# Designing a minibinder for a Streptomyces DUF6221 family protein

The target is a DUF6221 family protein from Streptomyces, or possibly one domain of it.

Target sequence: MDDLLKFLAARLREDEEVALAAAWDADASRRWAAEPLSRRRWGLIDDTGSGVVVVDPANTDAAGVARHMERQDPAQVLRAVAAQRRIVEYVEEQLDAGPDAKLTHVLQVLALAHGGHPDYQAGWRP

Starting binder sequence: MSIKERIEATLKKEKAITNELIKKYFKKMRDGGYSDEEDDEILEIINFLLSMRKEIKNKLKAVRQ

Structure prediction before any mutation:
Amino acid sequence: MDDLLKFLAARLREDEEVALAAAWDADASRRWAAEPLSRRRWGLIDDTGSGVVVVDPANTDAAGVARHMERQDPAQVLRAVAAQRRIVEYVEEQLDAGPDAKLTHVLQVLALAHGGHPDYQAGWRP
Amino acid sequence: MSIKERIEATLKKEKAITNELIKKYFKKMRDGGYSDEEDDEILEIINFLLSMRKEIKNKLKAVRQ
């Protein structure tokens, strides 16, 4: 249990750090929109009106890549981190009253999102 | 004003200017009407400006430590 909670906290901290690093500034720079720029190129434009990146992949569709980035912009990732932290905090508080298999299962389900991480333990699989 | 505060102020100015140039060149590409060769030149400028903005962000982080 302690290792699972530490694992989740570390992964959420990492997701938060990556999201914050991806934006050139705060607030509006963390919200991205995918836009066509030229025949083969798409771009991510943030809510300050500034460019984030030009998407020009050699082996796949630029629109698909750009729209994926739009859907997973830093603001969205930070919201997901905050929501998952609230779930972990609630479960942790309830586990103070003793072990509960249903609550442990909730944490194991959350950890599935990080199942490819080298610190993931196969025994956590729900 | 300390040397550290002076460096920080200069970096903030450079960041603002670089960011306005990024907006300009993204708009330039979007507005279109360029040959493939000209479009590639605009992209090179954009990539340079994005790299500059990243460097300025890293320097600001180091100064604020």
């Amino acid at each position: 249990m302690d290792d699972l909670l530490k694992f989740l906290a570390a992964r959420l901290r990492e997701d938060e750090e990556v999201a914050l690093a991806a934006a050139w500034d705060a607030d509006a720079s963390r919200r991205w929109a995918a836009e066509p720029l030229s025949r083969r190129r798409w771009g991510l434009i943030d809510d300050t009106g500034s460019g984030v990146v030009v998407v020009d992949p050699a082996n796949t569709d630029a629109a698909g890549v750009a729209r994926h980035m739009e859907r997973q912009d830093p603001a969205q990732v930070l919201r997901a981190v905050a929501a998952q932290r609230r779930i972990v905090e609630y479960v942790e508080e309830q586990l103070d009253a003793g072990p509960d298999a249903k609550l442990t299962h909730v944490l194991q389900v959350l950890a599935l999102a990080h199942g490819g991480h080298p610190d993931y333990q196969a025994g956590w699989r729900p | 004003m300390s040397i550290k505060e002076r460096i920080e102020a200069t970096l903030k100015k450079e960041k603002a200017i670089t960011n306005e140039l990024i907006k300009k060149y993204f708009k330039k590409m979007r507005d279109g009407g360029y040959s493939d060769e000209e479009d590639d030149e605009i992209l090179e400028i954009i990539n340079f400006l994005l790299s500059m903005r990243k460097e300025i962000k890293n320097k600001l982080k180091a100064v604020r430590q």

All structures and substitution effects described here come from computational prediction, and none has been measured.

## The target's strands and their edges

In the variant changing binder phenylalanine 26 to arginine, the predicted interaction with the target is greatly weakened. Phe26, on the binder's first helix, lies against target Leu37, Ile45, Gly51, Val53 and Val54. With arginine there is no reliable bound structure, plausibly because this nonpolar patch cannot compensate a buried charge. The starting design remains the template.

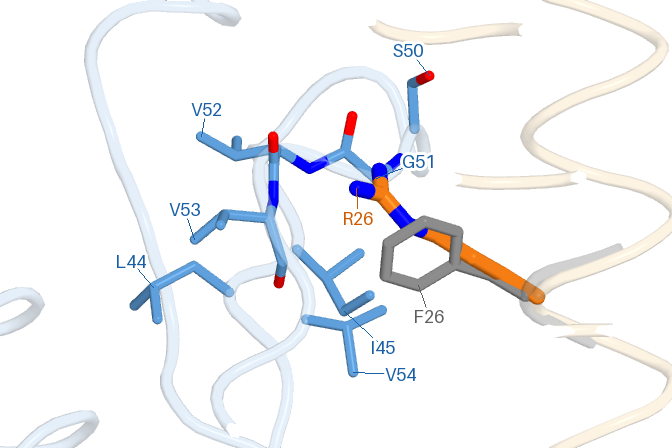
Binder phenylalanine 26 to arginine, overlaid on the template's pose near target Ile45, Val53 and Val54, with the old side chain gray, the new one orange and target residues blue. Dashes in these pictures mark polar contacts in a single prediction; only those that persist from model to model count as bonds in the text.

Changing binder arginine 30 to alanine is predicted to be affinity-neutral. Arg30 forms a salt bridge with target Glu35, whereas alanine only grazes target Pro36 and Leu37. Binder Asp39 also loses its links to target Ser38 and Arg41. These polar contacts seem dispensable, perhaps because water competes for them. The template keeps Arg30.

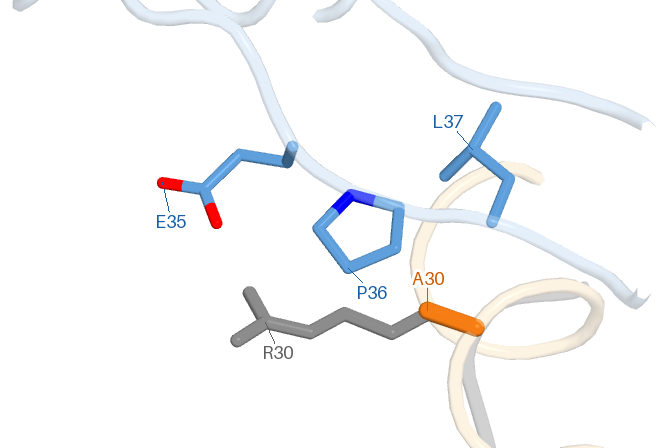
Binder arginine 30 to alanine, beside target Glu35, Pro36 and Leu37.

Together, asparagine 19 to alanine, arginine 30 to glutamine, aspartate 39 to serine and leucine 43 to isoleucine make the binder inferior to the template in predicted binding. Ala19 still touches target Trp24 but hydrogen-bonds to target Ser50 only through its backbone. Gln30 and Ser39 give up the salt bridges to target Glu35 and Arg41, while Ile43 preserves the leucine's contacts. Small polar losses may add up, though no single cause is isolated, and nothing is kept.

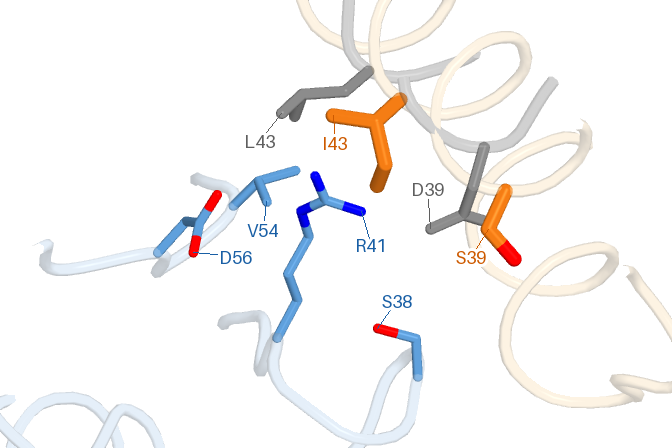
Binder leucine 43 to isoleucine and aspartate 39 to serine, near target Ser38, Arg41 and Val54.

## Around target Trp24

With lysine 15 to histidine, asparagine 19 to glutamine, arginine 53 to phenylalanine and lysine 57 to proline, the modelled interaction is much weaker. All these binder positions originally touch target Trp24. His15 lacks the salt bridge to target Asp25, and Gln19 moves its hydrogen bond from target Ser50 to Thr48. Phe53 cannot reproduce the arginine's hydrogen bonds to target Ser50 and Gly51. Pro57 loses the lysine's hold on the backbone of target Ala21 and Ala23, and may also distort the second helix. The template is unchanged.

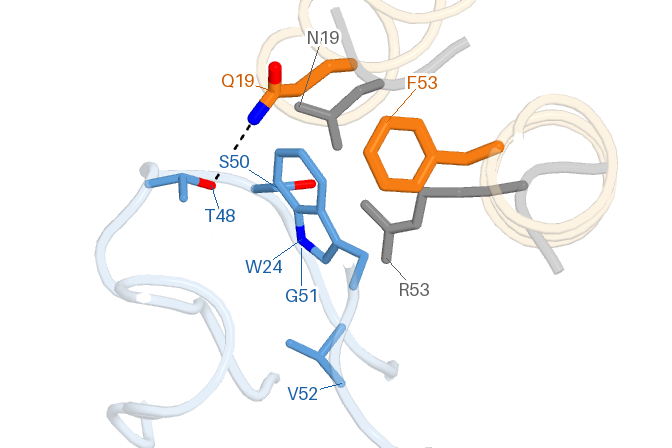
Binder asparagine 19 to glutamine and arginine 53 to phenylalanine, near target Trp24, Thr48, Ser50 and Gly51.

Changing binder lysine 15 to arginine is predicted to enhance affinity. Both residues rest against target Trp24 and pair with target Asp25, and binder Asp39 actually loses its salt bridge to target Arg41, so the contacts alone do not explain the gain. Arginine's flat, charged end may be better at lying on an aromatic ring while engaging a carboxylate. This variant becomes the template.

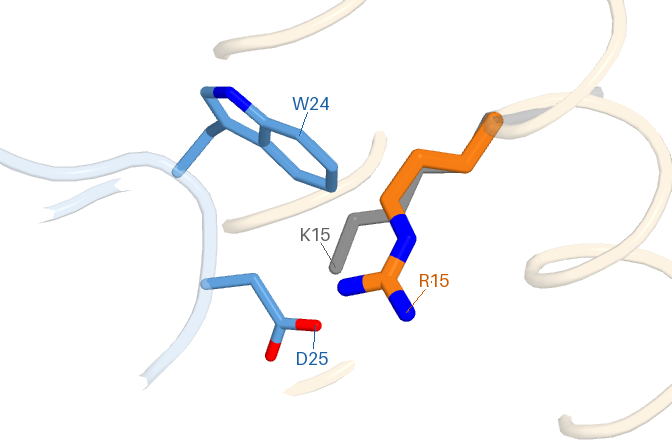
Binder lysine 15 to arginine, beside target Trp24 and Asp25.

## The hydrophobic patch

Methionine 29 to leucine presumably leaves the binder on par with the template. Leu29 keeps the contact with target Leu37, drops the one with target Arg41 and gains backbone hydrogen bonding to target Ser38. Elsewhere, new links to target Arg39 appear, while binder Phe26 and Leu50 lose some packing. The gains and losses seem to cancel, and Met29 stays.

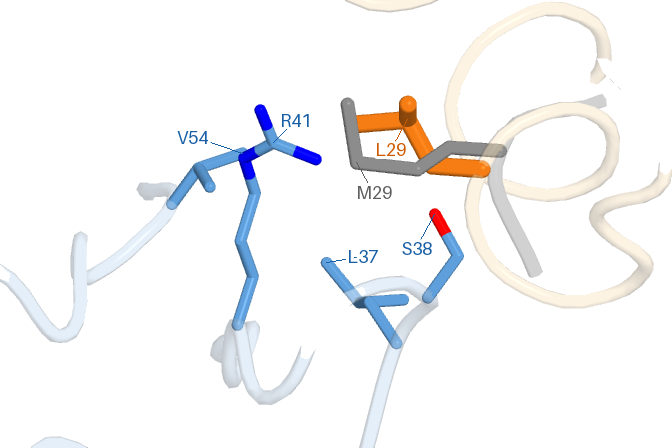
Binder methionine 29 to leucine, near target Leu37, Ser38 and Arg41.

In the leucine 43 to valine variant, the computed interaction is preserved. The shorter side chain, on the binder's second helix, touches target Arg41 instead of Val54, and binder Phe26 and Met29 shed a little packing. The position appears tolerant of a smaller nonpolar residue, but the template retains leucine.

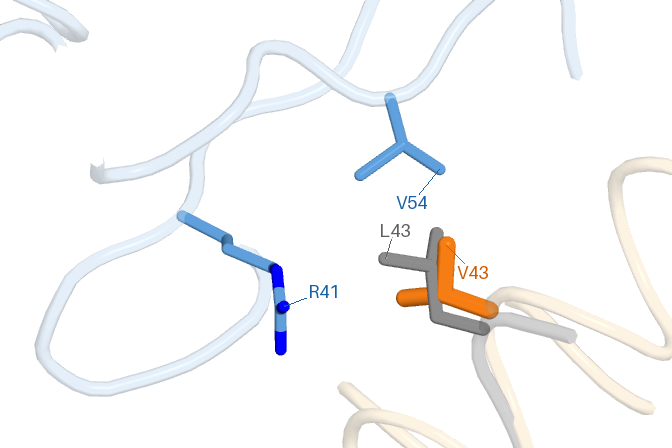
Binder leucine 43 to valine, near target Arg41 and Val54.

The prediction classes binder phenylalanine 26 to tryptophan as affinity-neutral. The larger ring covers much of the same patch, reaches target Gly43 and Leu44, and hydrogen-bonds to target Glu35, which phenylalanine cannot do. However, it leaves target Ile45, and binder Ile46 loses touch with target Val54. The patch seems to accept either aromatic ring, and this variant is not adopted.

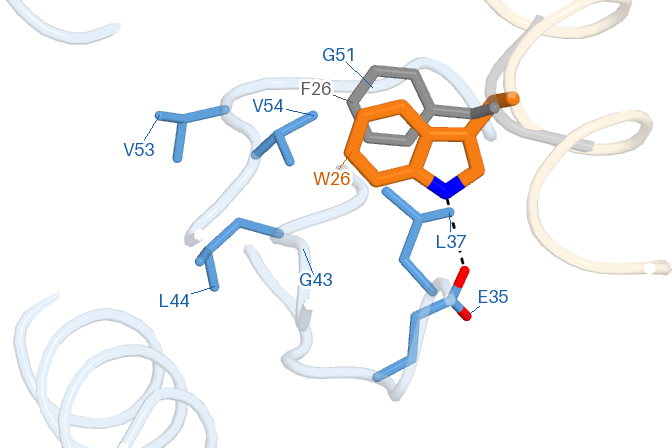
Binder phenylalanine 26 to tryptophan, among target Glu35, Leu37, Leu44, Val53 and Val54.

Combining phenylalanine 26 to methionine, isoleucine 46 to tyrosine, leucine 50 to glutamate and arginine 53 to isoleucine is expected to make the binder far inferior to the template. In the template, Ile46 and Leu50 cover target Val54 and Val52. The variant cannot be placed with confidence, so any explanation is tentative: it removes the aromatic ring, puts a charge at a nonpolar contact and erases Arg53's hydrogen bonds all at once. It is set aside.

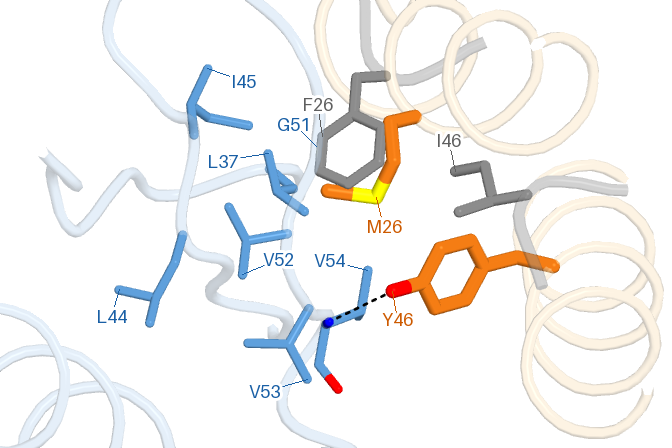
Binder phenylalanine 26 to methionine and isoleucine 46 to tyrosine, near target Leu37, Ile45, Val53 and Val54.

## Target Trp24 and the Ser50 loop

Changing only binder arginine 53 to tyrosine sharply weakens the predicted interaction. Arg53 lies against target Trp24 while hydrogen-bonding to target Ser50 and the backbone of Gly51. Tyrosine yields no dependable bound structure, which suggests that a rigid ring and a hydroxyl cannot replace arginine's reach and hydrogen-bond donors. Arg53 stays.

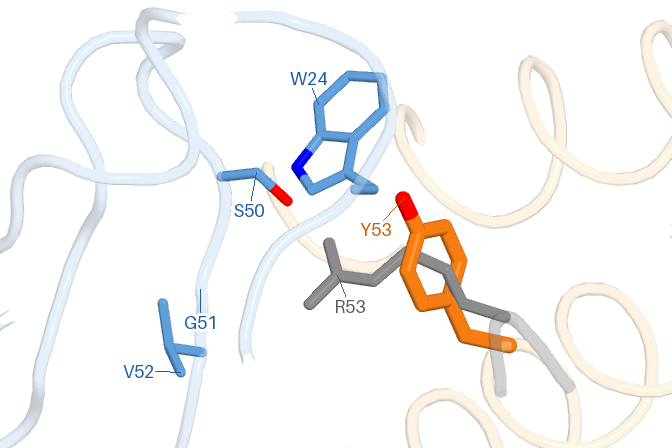
Binder arginine 53 to tyrosine, near target Trp24, Ser50 and Gly51.

The variant with arginine 15 to glutamine, lysine 23 to methionine, leucine 50 to lysine and lysine 57 to tyrosine is computed to be strongly affinity-reducing. Its position on the target is uncertain. The replaced residues supply the salt bridge to target Asp25, packing on target Val52, and hydrogen bonds from Lys23 and Lys57 to the backbone of target Thr48, Ala21 and Ala23. Any of these losses could matter, and the template stands.

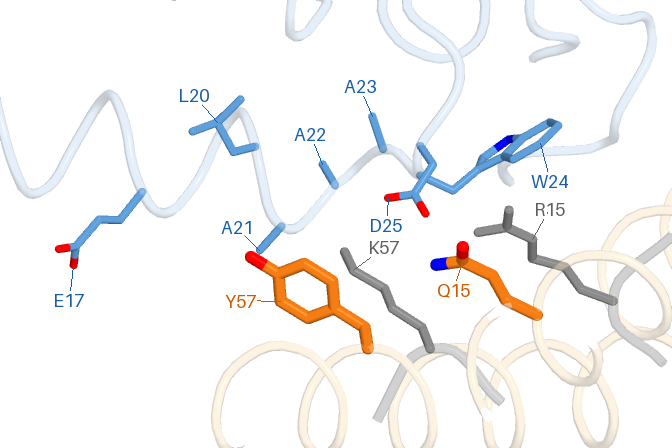
Binder lysine 57 to tyrosine and arginine 15 to glutamine, near target Ala21, Ala23, Trp24 and Asp25.

Arginine 53 to methionine presumably leaves the binder far below the template in binding. Met53 still lies against target Trp24, but the hydrogen bonds to target Ser50 and Gly51 disappear. Taken with the tyrosine result, this implies that covering the tryptophan is insufficient and that arginine's charged, hydrogen-bonding end matters. Methionine is not kept.

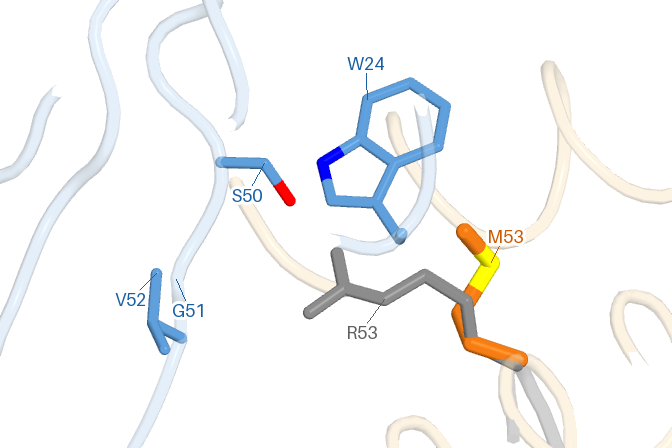
Binder arginine 53 to methionine, near target Trp24, Ser50 and Gly51.

## The target's arginine loop and the periphery

With phenylalanine 26 to tryptophan, aspartate 39 to glutamate, leucine 43 to valine and glutamate 55 to serine, the predicted interaction is strengthened. Trp26 bonds to target Glu35 and reaches target Gly43 and Leu44, this time without leaving Ile45, while Val43 touches both target Arg41 and Val54. The longer Glu39 keeps the hydrogen bond to target Ser38 and adds salt bridges to target Arg40 and Arg41. Binder Asp36 also engages target Arg40, and position 55 has no steady contact before or after.

Trp26 and Val43 are each neutral alone, so better charge pairing is an attractive explanation, but the credit belongs to the combination. All four substitutions enter the template, joining Arg15.

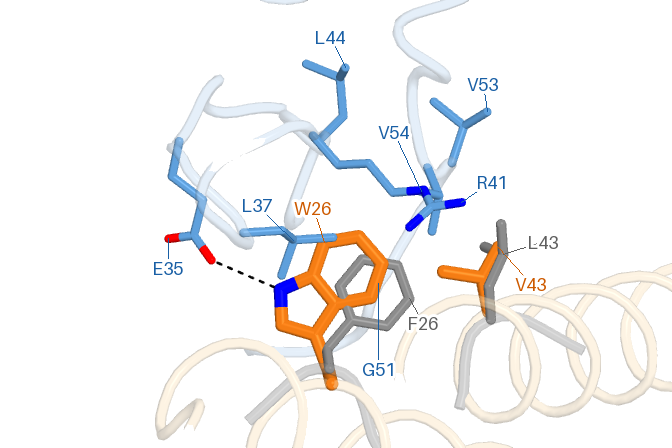
Binder phenylalanine 26 to tryptophan and leucine 43 to valine, near target Glu35, Leu37, Arg41 and Val54.

Binder serine 51 to alanine comes out as affinity-neutral in the prediction. Neither side chain makes lasting contact with the target, and alanine's greater preference for helices brings no evident benefit. The template keeps serine.

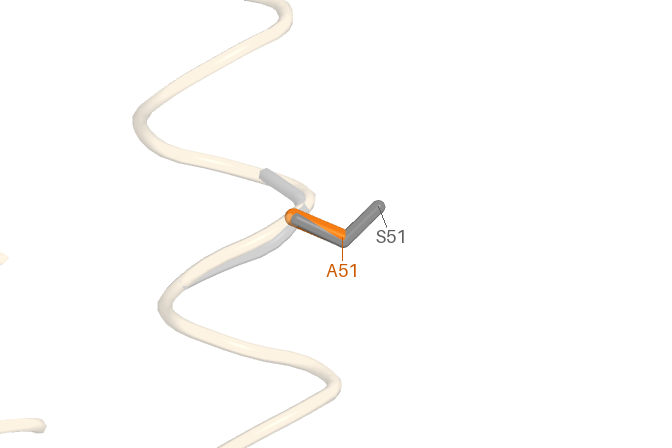
Binder serine 51 to alanine, with no target residue close enough to show.

Together, glutamate 39 to glutamine, isoleucine 46 to lysine, leucine 50 to glutamate and arginine 53 to glutamate make the binder much inferior to the template in modelled binding. No trustworthy complex emerges. The substitutions remove the charge that pairs position 39 with the target's arginines, put charges where target Val54 and Val52 were covered, and reverse the charge at 53. Losing Arg53 might be enough by itself. None is carried forward.

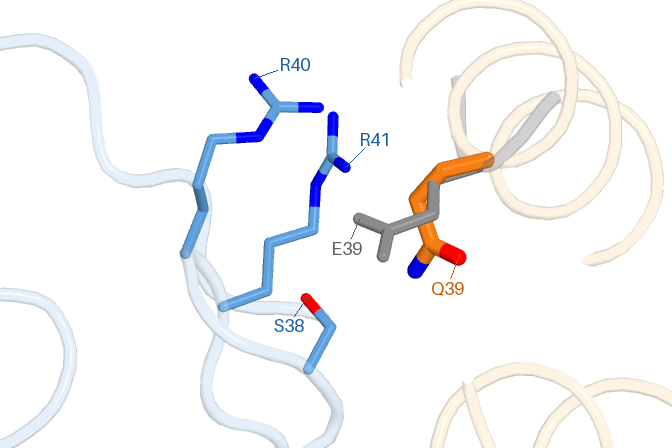
Binder glutamate 39 to glutamine, overlaid on the template's pose near target Ser38, Arg40 and Arg41.

In the methionine 1 to proline variant, the predicted interaction is maintained. This residue precedes the binder's first helix and has no steady target contact in either form, so proline probably has little to disturb. Met1 remains.

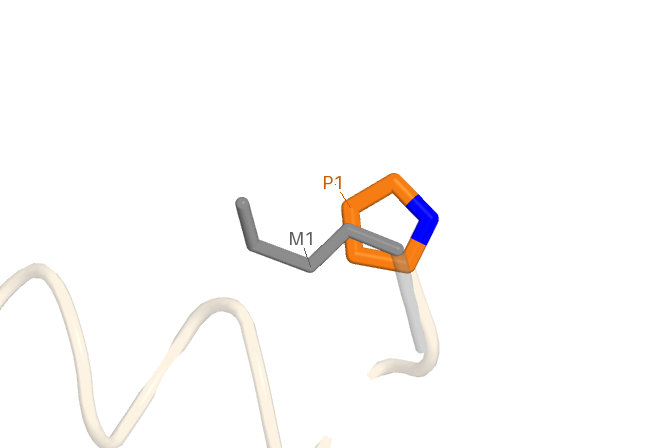
Binder methionine 1 to proline, with no target residue near enough to be drawn.

## Across both binder helices

The combination of asparagine 19 to lysine, glutamate 39 to glutamine, aspartate 40 to glutamate and leucine 50 to glutamate is predicted to reduce affinity severely. In the template, Asn19 links target Trp24 and Ser50, Glu39 and Asp40 pair with target Arg40 and Arg41, and Leu50 covers target Val52. The variant has no reliable placement even though Arg53 is intact, so that arginine is evidently not sufficient. The cause cannot be assigned to one substitution, and the template is retained.

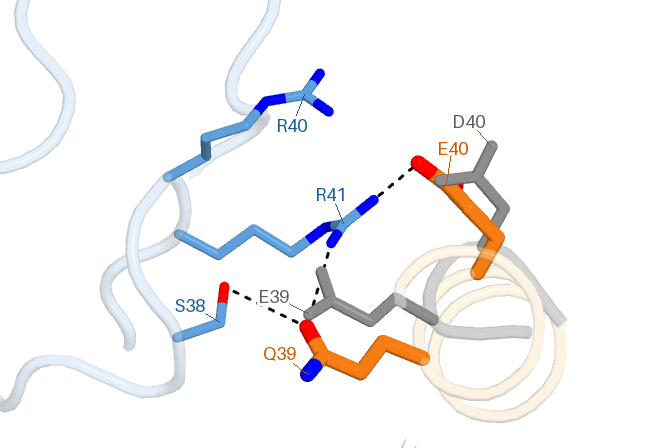
Binder glutamate 39 to glutamine and aspartate 40 to glutamate, near target Ser38, Arg40 and Arg41.

Asparagine 19 to glutamate, lysine 23 to arginine, leucine 50 to phenylalanine and arginine 53 to asparagine together give a binder expected to be far inferior to the template. Glu19 hydrogen-bonds to target Trp24 and Ser50, Arg23 adds a bond to target Thr48, and Phe50 spreads across target Gly51, Val52 and Val53. Yet Asn53 only touches target Trp24, and binder Arg15 loses its salt bridge to target Asp25. The new contacts apparently cannot offset these losses, and the variant is not kept.

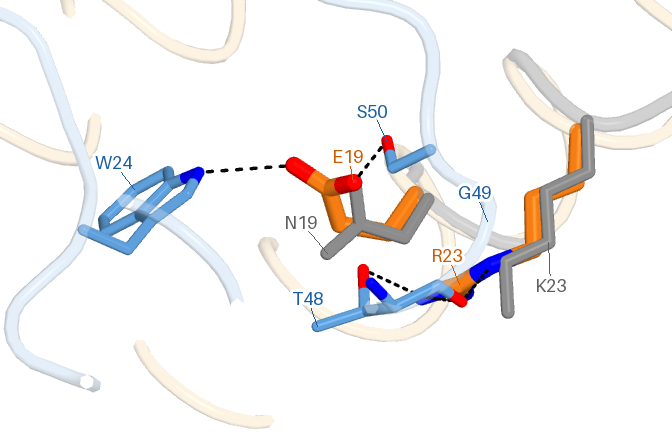
Binder lysine 23 to arginine and asparagine 19 to glutamate, near target Trp24, Thr48, Gly49 and Ser50.

## What the target wants from a binder

The best design differs from the start by lysine 15 to arginine, phenylalanine 26 to tryptophan, aspartate 39 to glutamate, leucine 43 to valine and glutamate 55 to serine. It is predicted to bind better than the starting design, with a confidently modelled interface.

Final binder sequence: MSIKERIEATLKKERAITNELIKKYWKKMRDGGYSDEEEDEIVEIINFLLSMRKSIKNKLKAVRQ

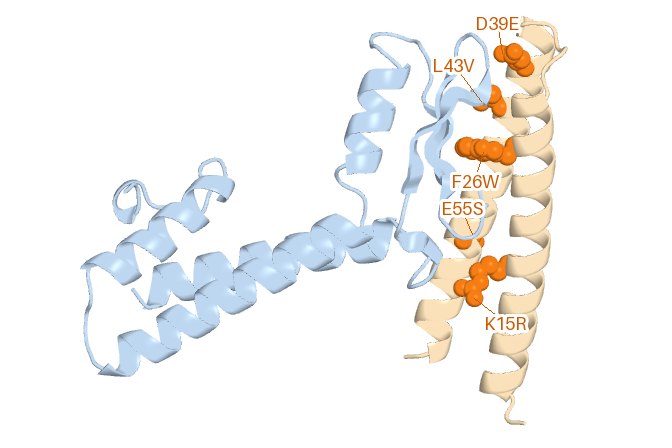
The whole final complex, with the target pale blue, the binder pale orange and the side chains that differ from the start as orange spheres.

Around target Trp24, the predictions favor long, positively charged side chains that both pack and form polar bonds. Binder Arg53 is the clearest case, since every variant lacking it fares far worse, and arginine is preferred to lysine at 15, opposite target Asp25. Binder Asn19, Lys23 and Lys57 anchor the nearby target loops and helix end, although they are changed only in combinations.

On the target's strands, the predictions favor phenylalanine or tryptophan at binder position 26, with nonpolar neighbors at 29, 43, 46 and 50. Positions 29 and 43 tolerate conservative changes, while the evidence for 46 and 50 is again from combinations. Opposite target Arg40 and Arg41, the best design presents acidic Asp36, Glu39 and Asp40. Binder positions 1, 30 and 51 appear more forgiving.

The predictions argue against putting charge on the hydrophobic patch, replacing Arg53 with a side chain that merely covers target Trp24, and stripping several polar contacts at once.